Minibinder variants against arsenate reductase

The starting design is a 72-residue helical minibinder that sits against arsenate reductase from Sphingobacteriia, with an acidic loop between its second and third helices in the middle of the interface. All structures and outcomes here are computed, and none has been checked by experiment.

Target sequence: MKIYGIPNCNTVKKTLDWFRLHEIDFNFHDFKKLGVDQLKLEEWSEHLGWEALLNKRGTTWKMLSPEIQNSITSKDSAFKLMQEKVSVIKRPVIETGSGSVLLGFNEEQLGDLLIKLKRNIK

Starting design: NEEDDEEDEGDPSEDGRYRRLRRRLRRLTRRIRRRLPRRTYRRFLEFMEGDEDPDIEALELQIQIAEQLLAQ

In the binder's loop, D51 lies along target residues R57 to T59, D53 meets target C9 to T11 and R91, and D55 reaches target I6, K32 and S87. Helix 1 approaches the target's N8 and K13. F47, on helix 2, rests against the target's T59, K62 and M63, while helix 3 touches target N8, K32, T59, M63 and S87. Each variant carries one binder mutation and is compared with the parent, the best design up to that point.

1. D51T, in the binder's loop, ranks worse. The aspartate hydrogen-bonds to both the side chain and the backbone of target T59, lies against G58 and pairs backbone to backbone with R57. Threonine only grazes these residues, and binder D53 also loses a hydrogen bond to target T11. A carboxylate can accept hydrogen bonds from a hydroxyl and a backbone amide at once, which a short, branched threonine probably cannot reproduce. D51 stays.

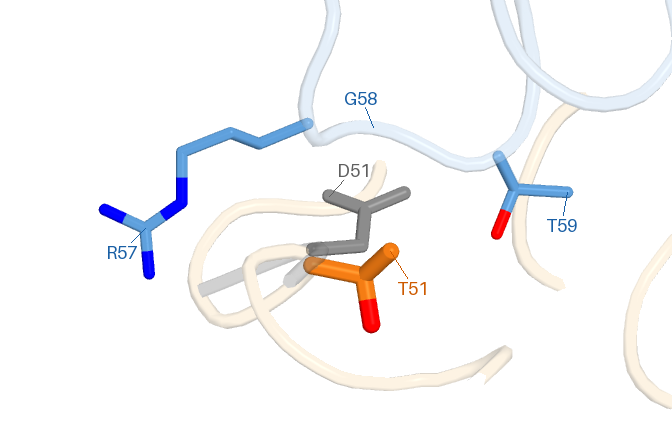
D51T beside target R57, G58 and T59, with the old side chain in gray, the new one in orange and target residues in blue. Here and below, any dashes link polar atoms that lie close in one sampled model; a bond that most other predictions lack is treated as absent in the text.

2. G50W, at the end of helix 2, is expected to reduce affinity. The glycine makes only glancing contact with the target's R57, G58 and K62, and with tryptophan there the binder can no longer be placed with confidence. The large ring may be hard to accommodate so near the loop, but there is no dependable structure to confirm that.

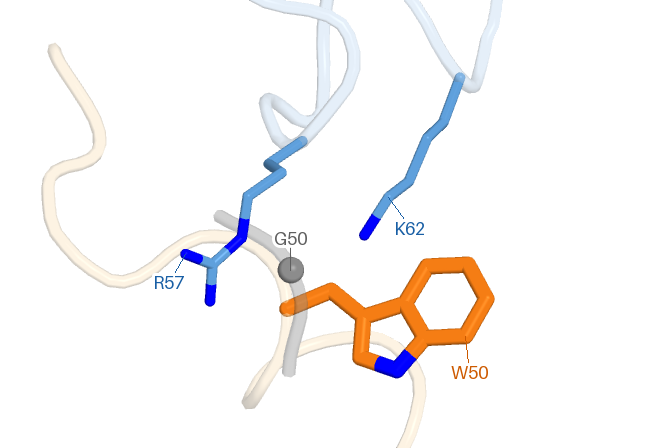
G50W shown with target residues R57 and K62.

3. L61F, on helix 3, is predicted to be harmless, though no improvement. Phenylalanine lies against the target's T59 and M63, as leucine does. Nearby, binder A58 gains contact with target T59 while binder F47 loses it, and binder D51 gives up its backbone hydrogen bond to target R57. The patch seems to accept either hydrophobic side chain with some rearrangement, and the parent keeps leucine.

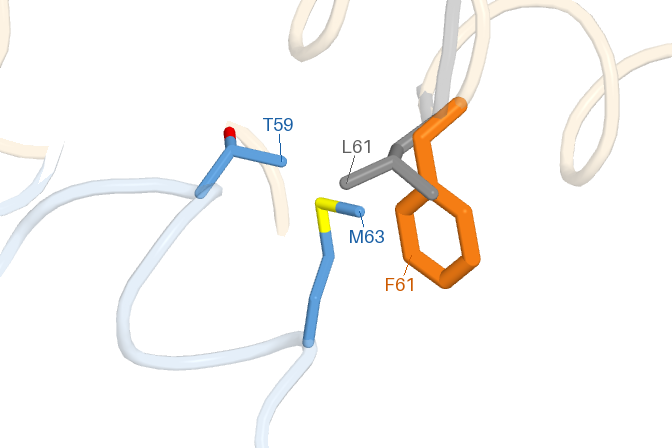
L61F next to the target's T59 and M63.

4. A58Y, also on helix 3, ranks far worse. Alanine just brushes the target's T59 and T60, and the tyrosine variant has no reliable modelled binding position. Light contact need not mean there is room for a large side chain, and a rigid aromatic ring may simply not fit here.

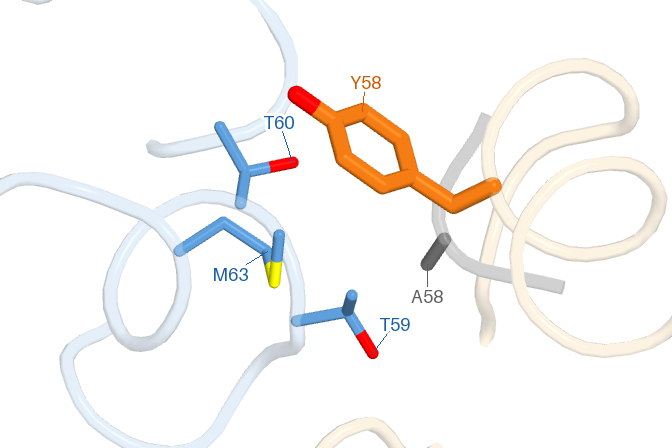
A58Y with target residues T59, T60 and M63.

5. E57D, near the start of helix 3, leaves the ranking about where it was. Glutamate forms a salt bridge with target K32 and a hydrogen bond with target S87. The shorter aspartate keeps only the salt bridge, which suggests that the bond to S87 adds little at this position. E57 is retained.

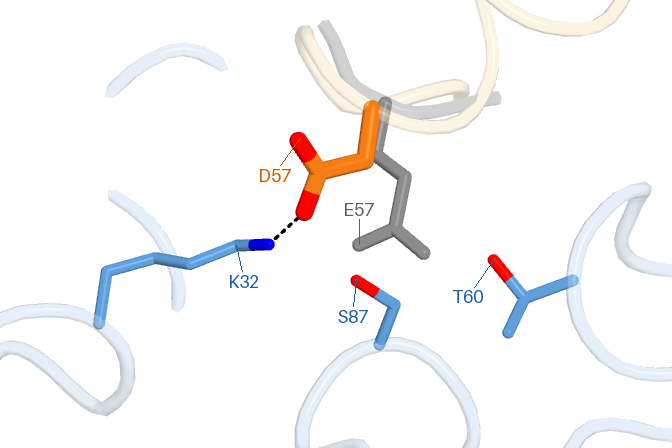
E57D among the target's K32, T60 and S87.

6. E46S, on helix 2, is not expected to change affinity appreciably. Both glutamate and serine sit at the very edge of contact with target K62. An acid near a lysine does not necessarily pair with it, and here the mutation has no salt bridge to break. The parent is unchanged.

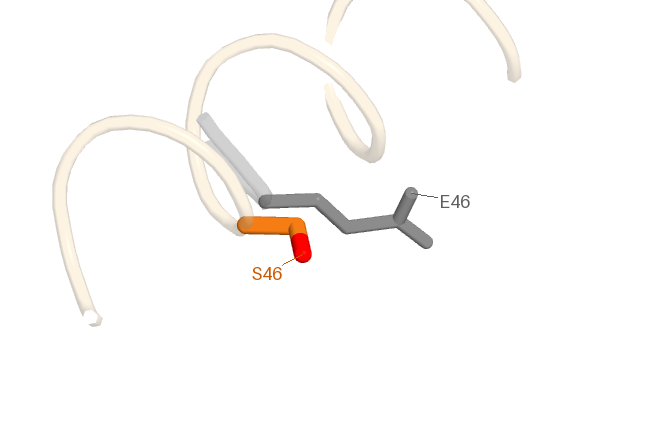
E46S, with no target residue near enough to be drawn.

7. Y18S, on helix 1, ranks level with the parent. The tyrosine ring rests on target N8, which serine hardly reaches, while the backbone of binder I56 picks up a hydrogen bond to that same asparagine. Either the ring contributes little or the new bond offsets its loss. Y18 stays.

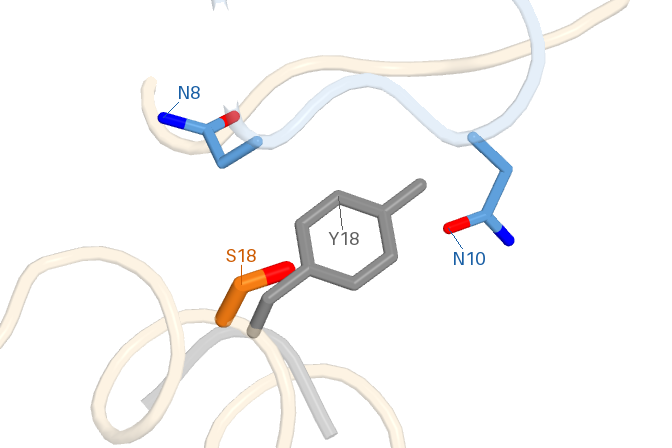
Y18S near target residues N8 and N10.

8. Q62Y, on helix 3, is predicted to be harmful. Glutamine both hydrogen-bonds to target T59 and lies against it, whereas the tyrosine variant yields no trustworthy arrangement of the complex. Tyrosine can form hydrogen bonds too, but its hydroxyl sits at the end of a stiff ring and may be unable to take the place of the flexible amide.

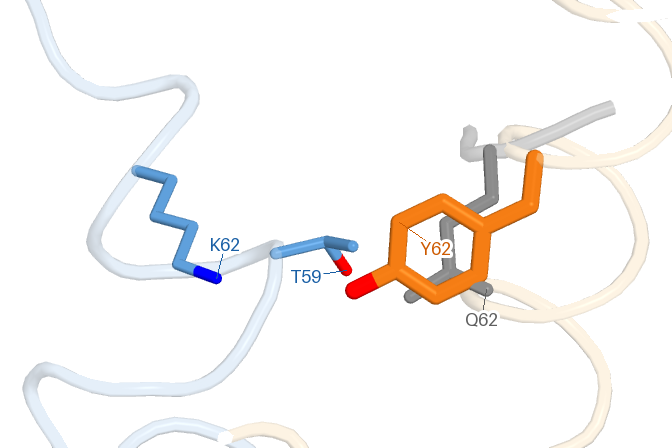
Q62Y alongside the target's T59 and K62.

9. A58E ranks better and becomes the parent. Where alanine scarcely meets the target, glutamate settles against target T59 and T60, hydrogen-bonds to the side chain and backbone of T60, and forms a salt bridge with R91. Binder L61 loses its contact with target M63, but the balance is favorable. Set beside A58Y, this suggests that the site rewards a flexible acid able to reach its hydrogen-bond donors and positive charge, and that filling space is not enough.

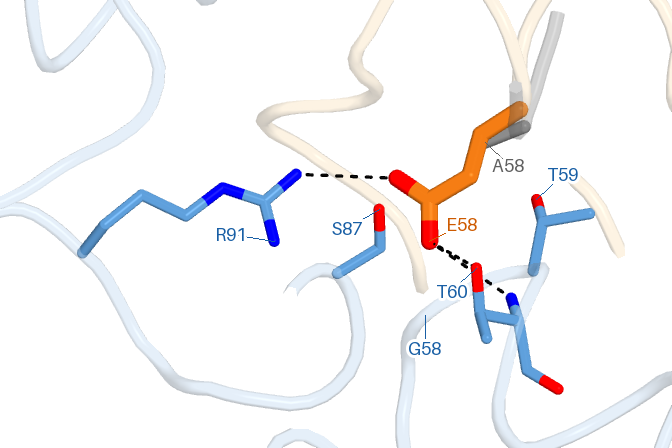
A58E with target residues G58, T59, T60, S87 and R91.

10. Q62S, made on the parent that now carries E58, is expected to reduce affinity. Serine still hydrogen-bonds to target T59 but lacks the packing that glutamine provides. Since tyrosine also ranks worse here, the position appears to need a polar group on a side chain of suitable length and flexibility. Q62 is kept.

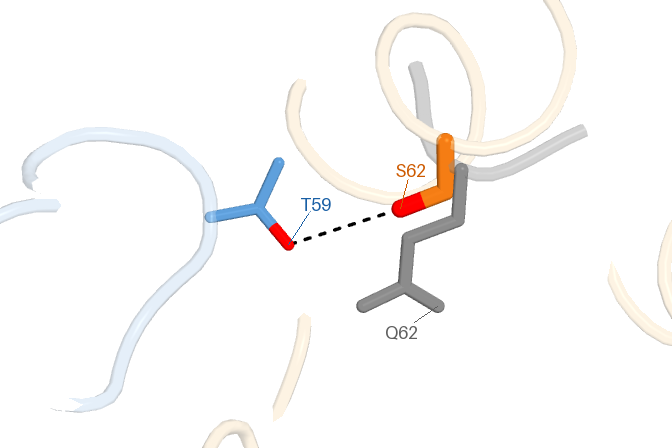
Q62S beside the target's T59.

11. N1Q, at the binder's amino terminus, makes no real difference to the ranking. Neither amide holds a steady contact with the target, so a neutral result is unsurprising for so conservative a swap. It is not carried forward.

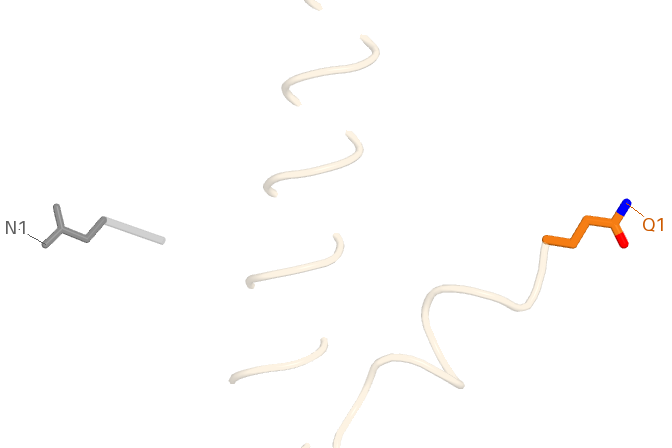
N1Q, with the old binder laid onto the new pose and no target residue close enough to draw.

12. I65M, farther along helix 3, is predicted to be neutral. Isoleucine sits against target M63, while methionine only skims it. The loosened contact has no evident cost, suggesting that this edge of the interface bears little of the load. The parent keeps I65.

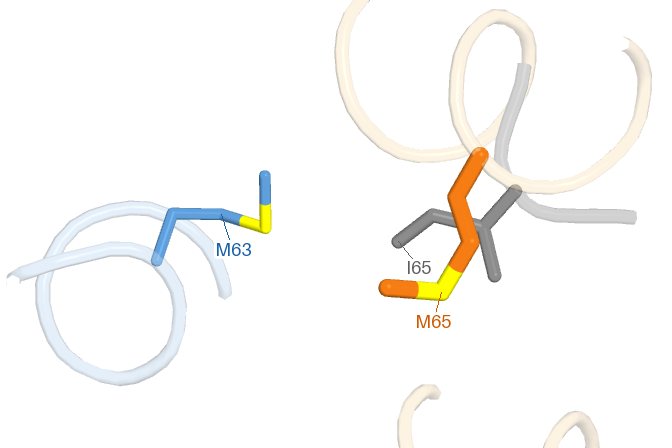
I65M next to target residue M63.

13. D53W, in the loop, ranks far worse. The aspartate nestles against the target's C9 and T11, hydrogen-bonds to the backbone of N10 and T11, and in this parent forms a salt bridge with R91. Tryptophan still touches N10 and T11, hydrogen-bonds to T11 and keeps the bond from its own backbone to R91. It loses the salt bridge, the C9 contact and the bonds to the target backbone, and a new hydrogen bond from the backbone of binder E49 to target K62 does not compensate. Backbone amides beside an arginine are a classic site for an anion, which probably explains the preference for aspartate.

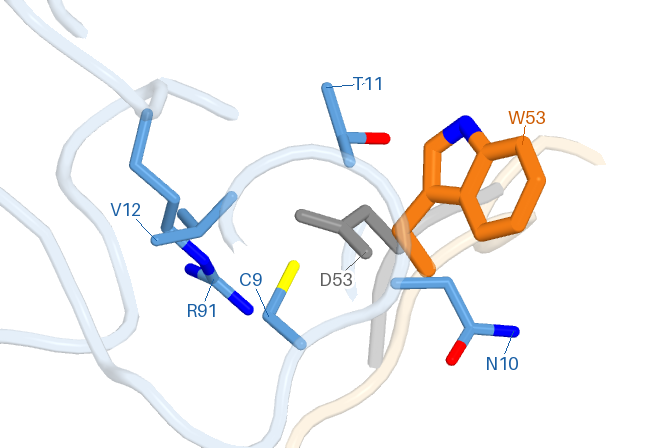
D53W among target residues C9, N10, T11, V12 and R91.

14. D55W, in the same loop, is expected to reduce affinity sharply. The aspartate lies against target I6, pairs with the charge of K32 and hydrogen-bonds to S87. With tryptophan, the binder's position on the target becomes uncertain. Lost charge and added bulk are both plausible causes, and this variant cannot separate them.

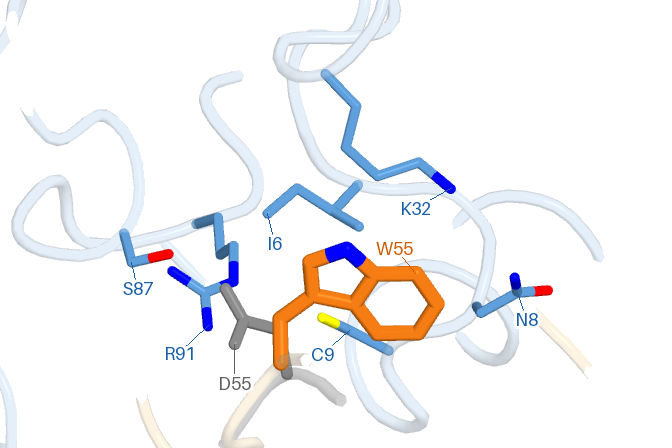
D55W with the target's I6, N8, C9, K32, S87 and R91.

15. G50E ranks far better, and the parent now carries it together with A58E. Glycine has no side chain to offer the target's R57 and K62, whereas glutamate lies along R57 and forms a salt bridge with K62. Binder E58 also gains contact with target S87. Because tryptophan ranks worse than glycine here, the gain probably comes from placing a flexible, negatively charged side chain by these basic residues.

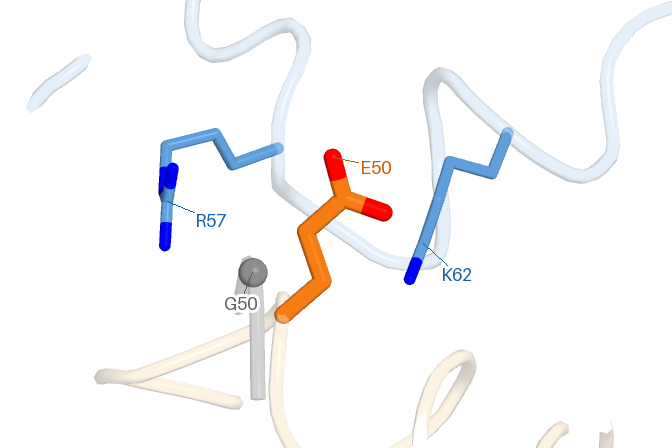
G50E beside target residues R57 and K62.

16. Y18F is predicted to be harmless but brings no gain. Phenylalanine rests on target N8 much as tyrosine does, although binder E14 loses the hydrogen bond it makes to N8 in the parent. Taken with Y18S, this suggests that neither the hydroxyl nor the ring is essential. The parent keeps tyrosine.

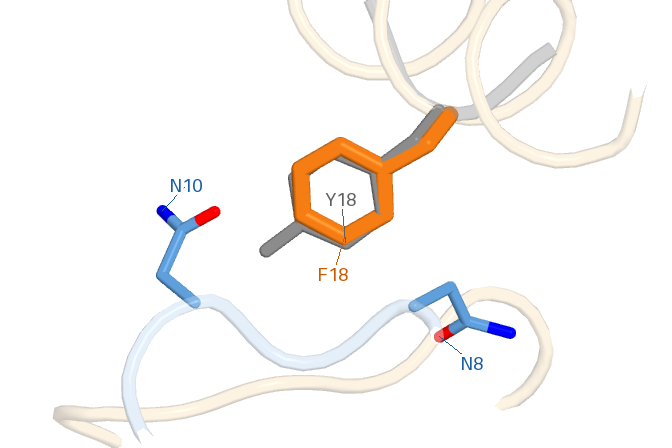
Y18F shown with the target's N8 and N10.

17. E50W is predicted to be very harmful. Glutamate's packing against target R57 and its salt bridge with K62 both disappear, and tryptophan finds no lasting contact to replace them. The hydrogen bond from binder E14 to target N8 goes too, but Y18F loses that bond without penalty, so the missing glutamate contacts are the likelier cause. E50 stays.

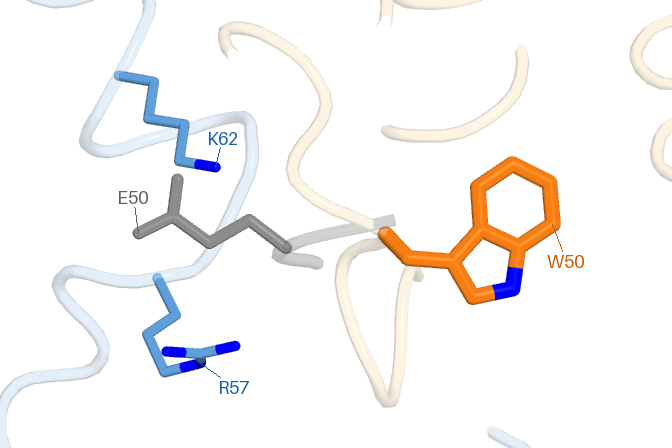
E50W near the target's R57 and K62.

18. E58L ranks far worse than the parent. Glutamate fits against the target's T59, T60 and S87, with hydrogen bonds to T60 and a salt bridge to R91. The leucine variant cannot be positioned reliably on the target. Leucine is broadly similar in size but its side chain can make none of those polar interactions, which supports the view that this site depends on the carboxylate. E58 is retained.

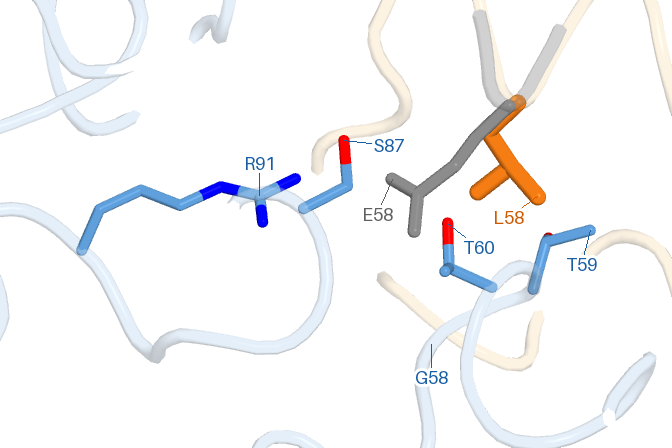
E58L, laid onto the earlier design's pose, with target residues G58, T59, T60, S87 and R91.

The best design is variant 15, which differs from the start by A58E and G50E. It ranks far better than the starting design, and its interface is predicted with confidence.

Best design: NEEDDEEDEGDPSEDGRYRRLRRRLRRLTRRIRRRLPRRTYRRFLEFMEEDEDPDIEELELQIQIAEQLLAQ

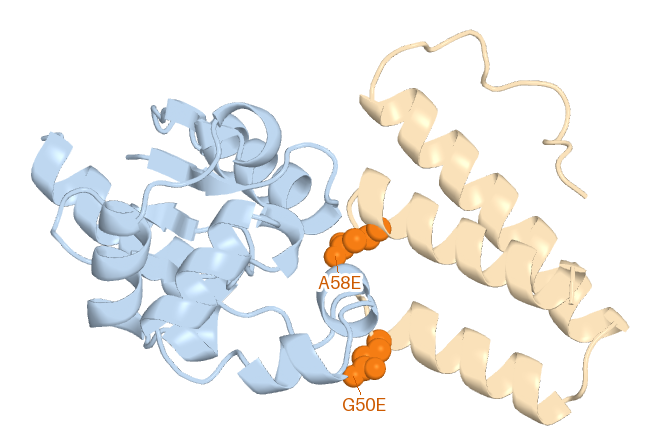
The whole final complex, with the target in pale blue, the binder in pale orange and the side chains that differ from the start, E50 and E58, as orange spheres.

The predictions favor a binder that presents a run of well-placed acids to this target's basic side chains, threonines and exposed backbone amides. In the loop, they favor aspartate at 51 for target T59, at 53 for target N10, T11 and R91, and at 55 for target K32, S87 and R91, although each was compared with only one alternative. On either side they favor glutamate, at 50 for target R57 and K62 and at 58 for target T60 and R91. At binder position 62, glutamine suits target T59 better than serine or tyrosine does. Binder F47 covers the target's T59, K62 and M63, and binder D15 and E52 pair with target K13 and R57 respectively, but none of these was mutated, so their importance is untested.

Binder positions 1, 18, 46, 57, 61 and 65 tolerate the mutations tried, with no predicted gain, though position 57 was only ever given an acid. The changes to avoid are large aromatics at 50, 53, 55, 58 and 62, leucine at 58, threonine at 51 and serine at 62. Across the center of this interface, the predictions prefer side chains whose charge and reach match a particular partner on the target over added hydrophobic bulk.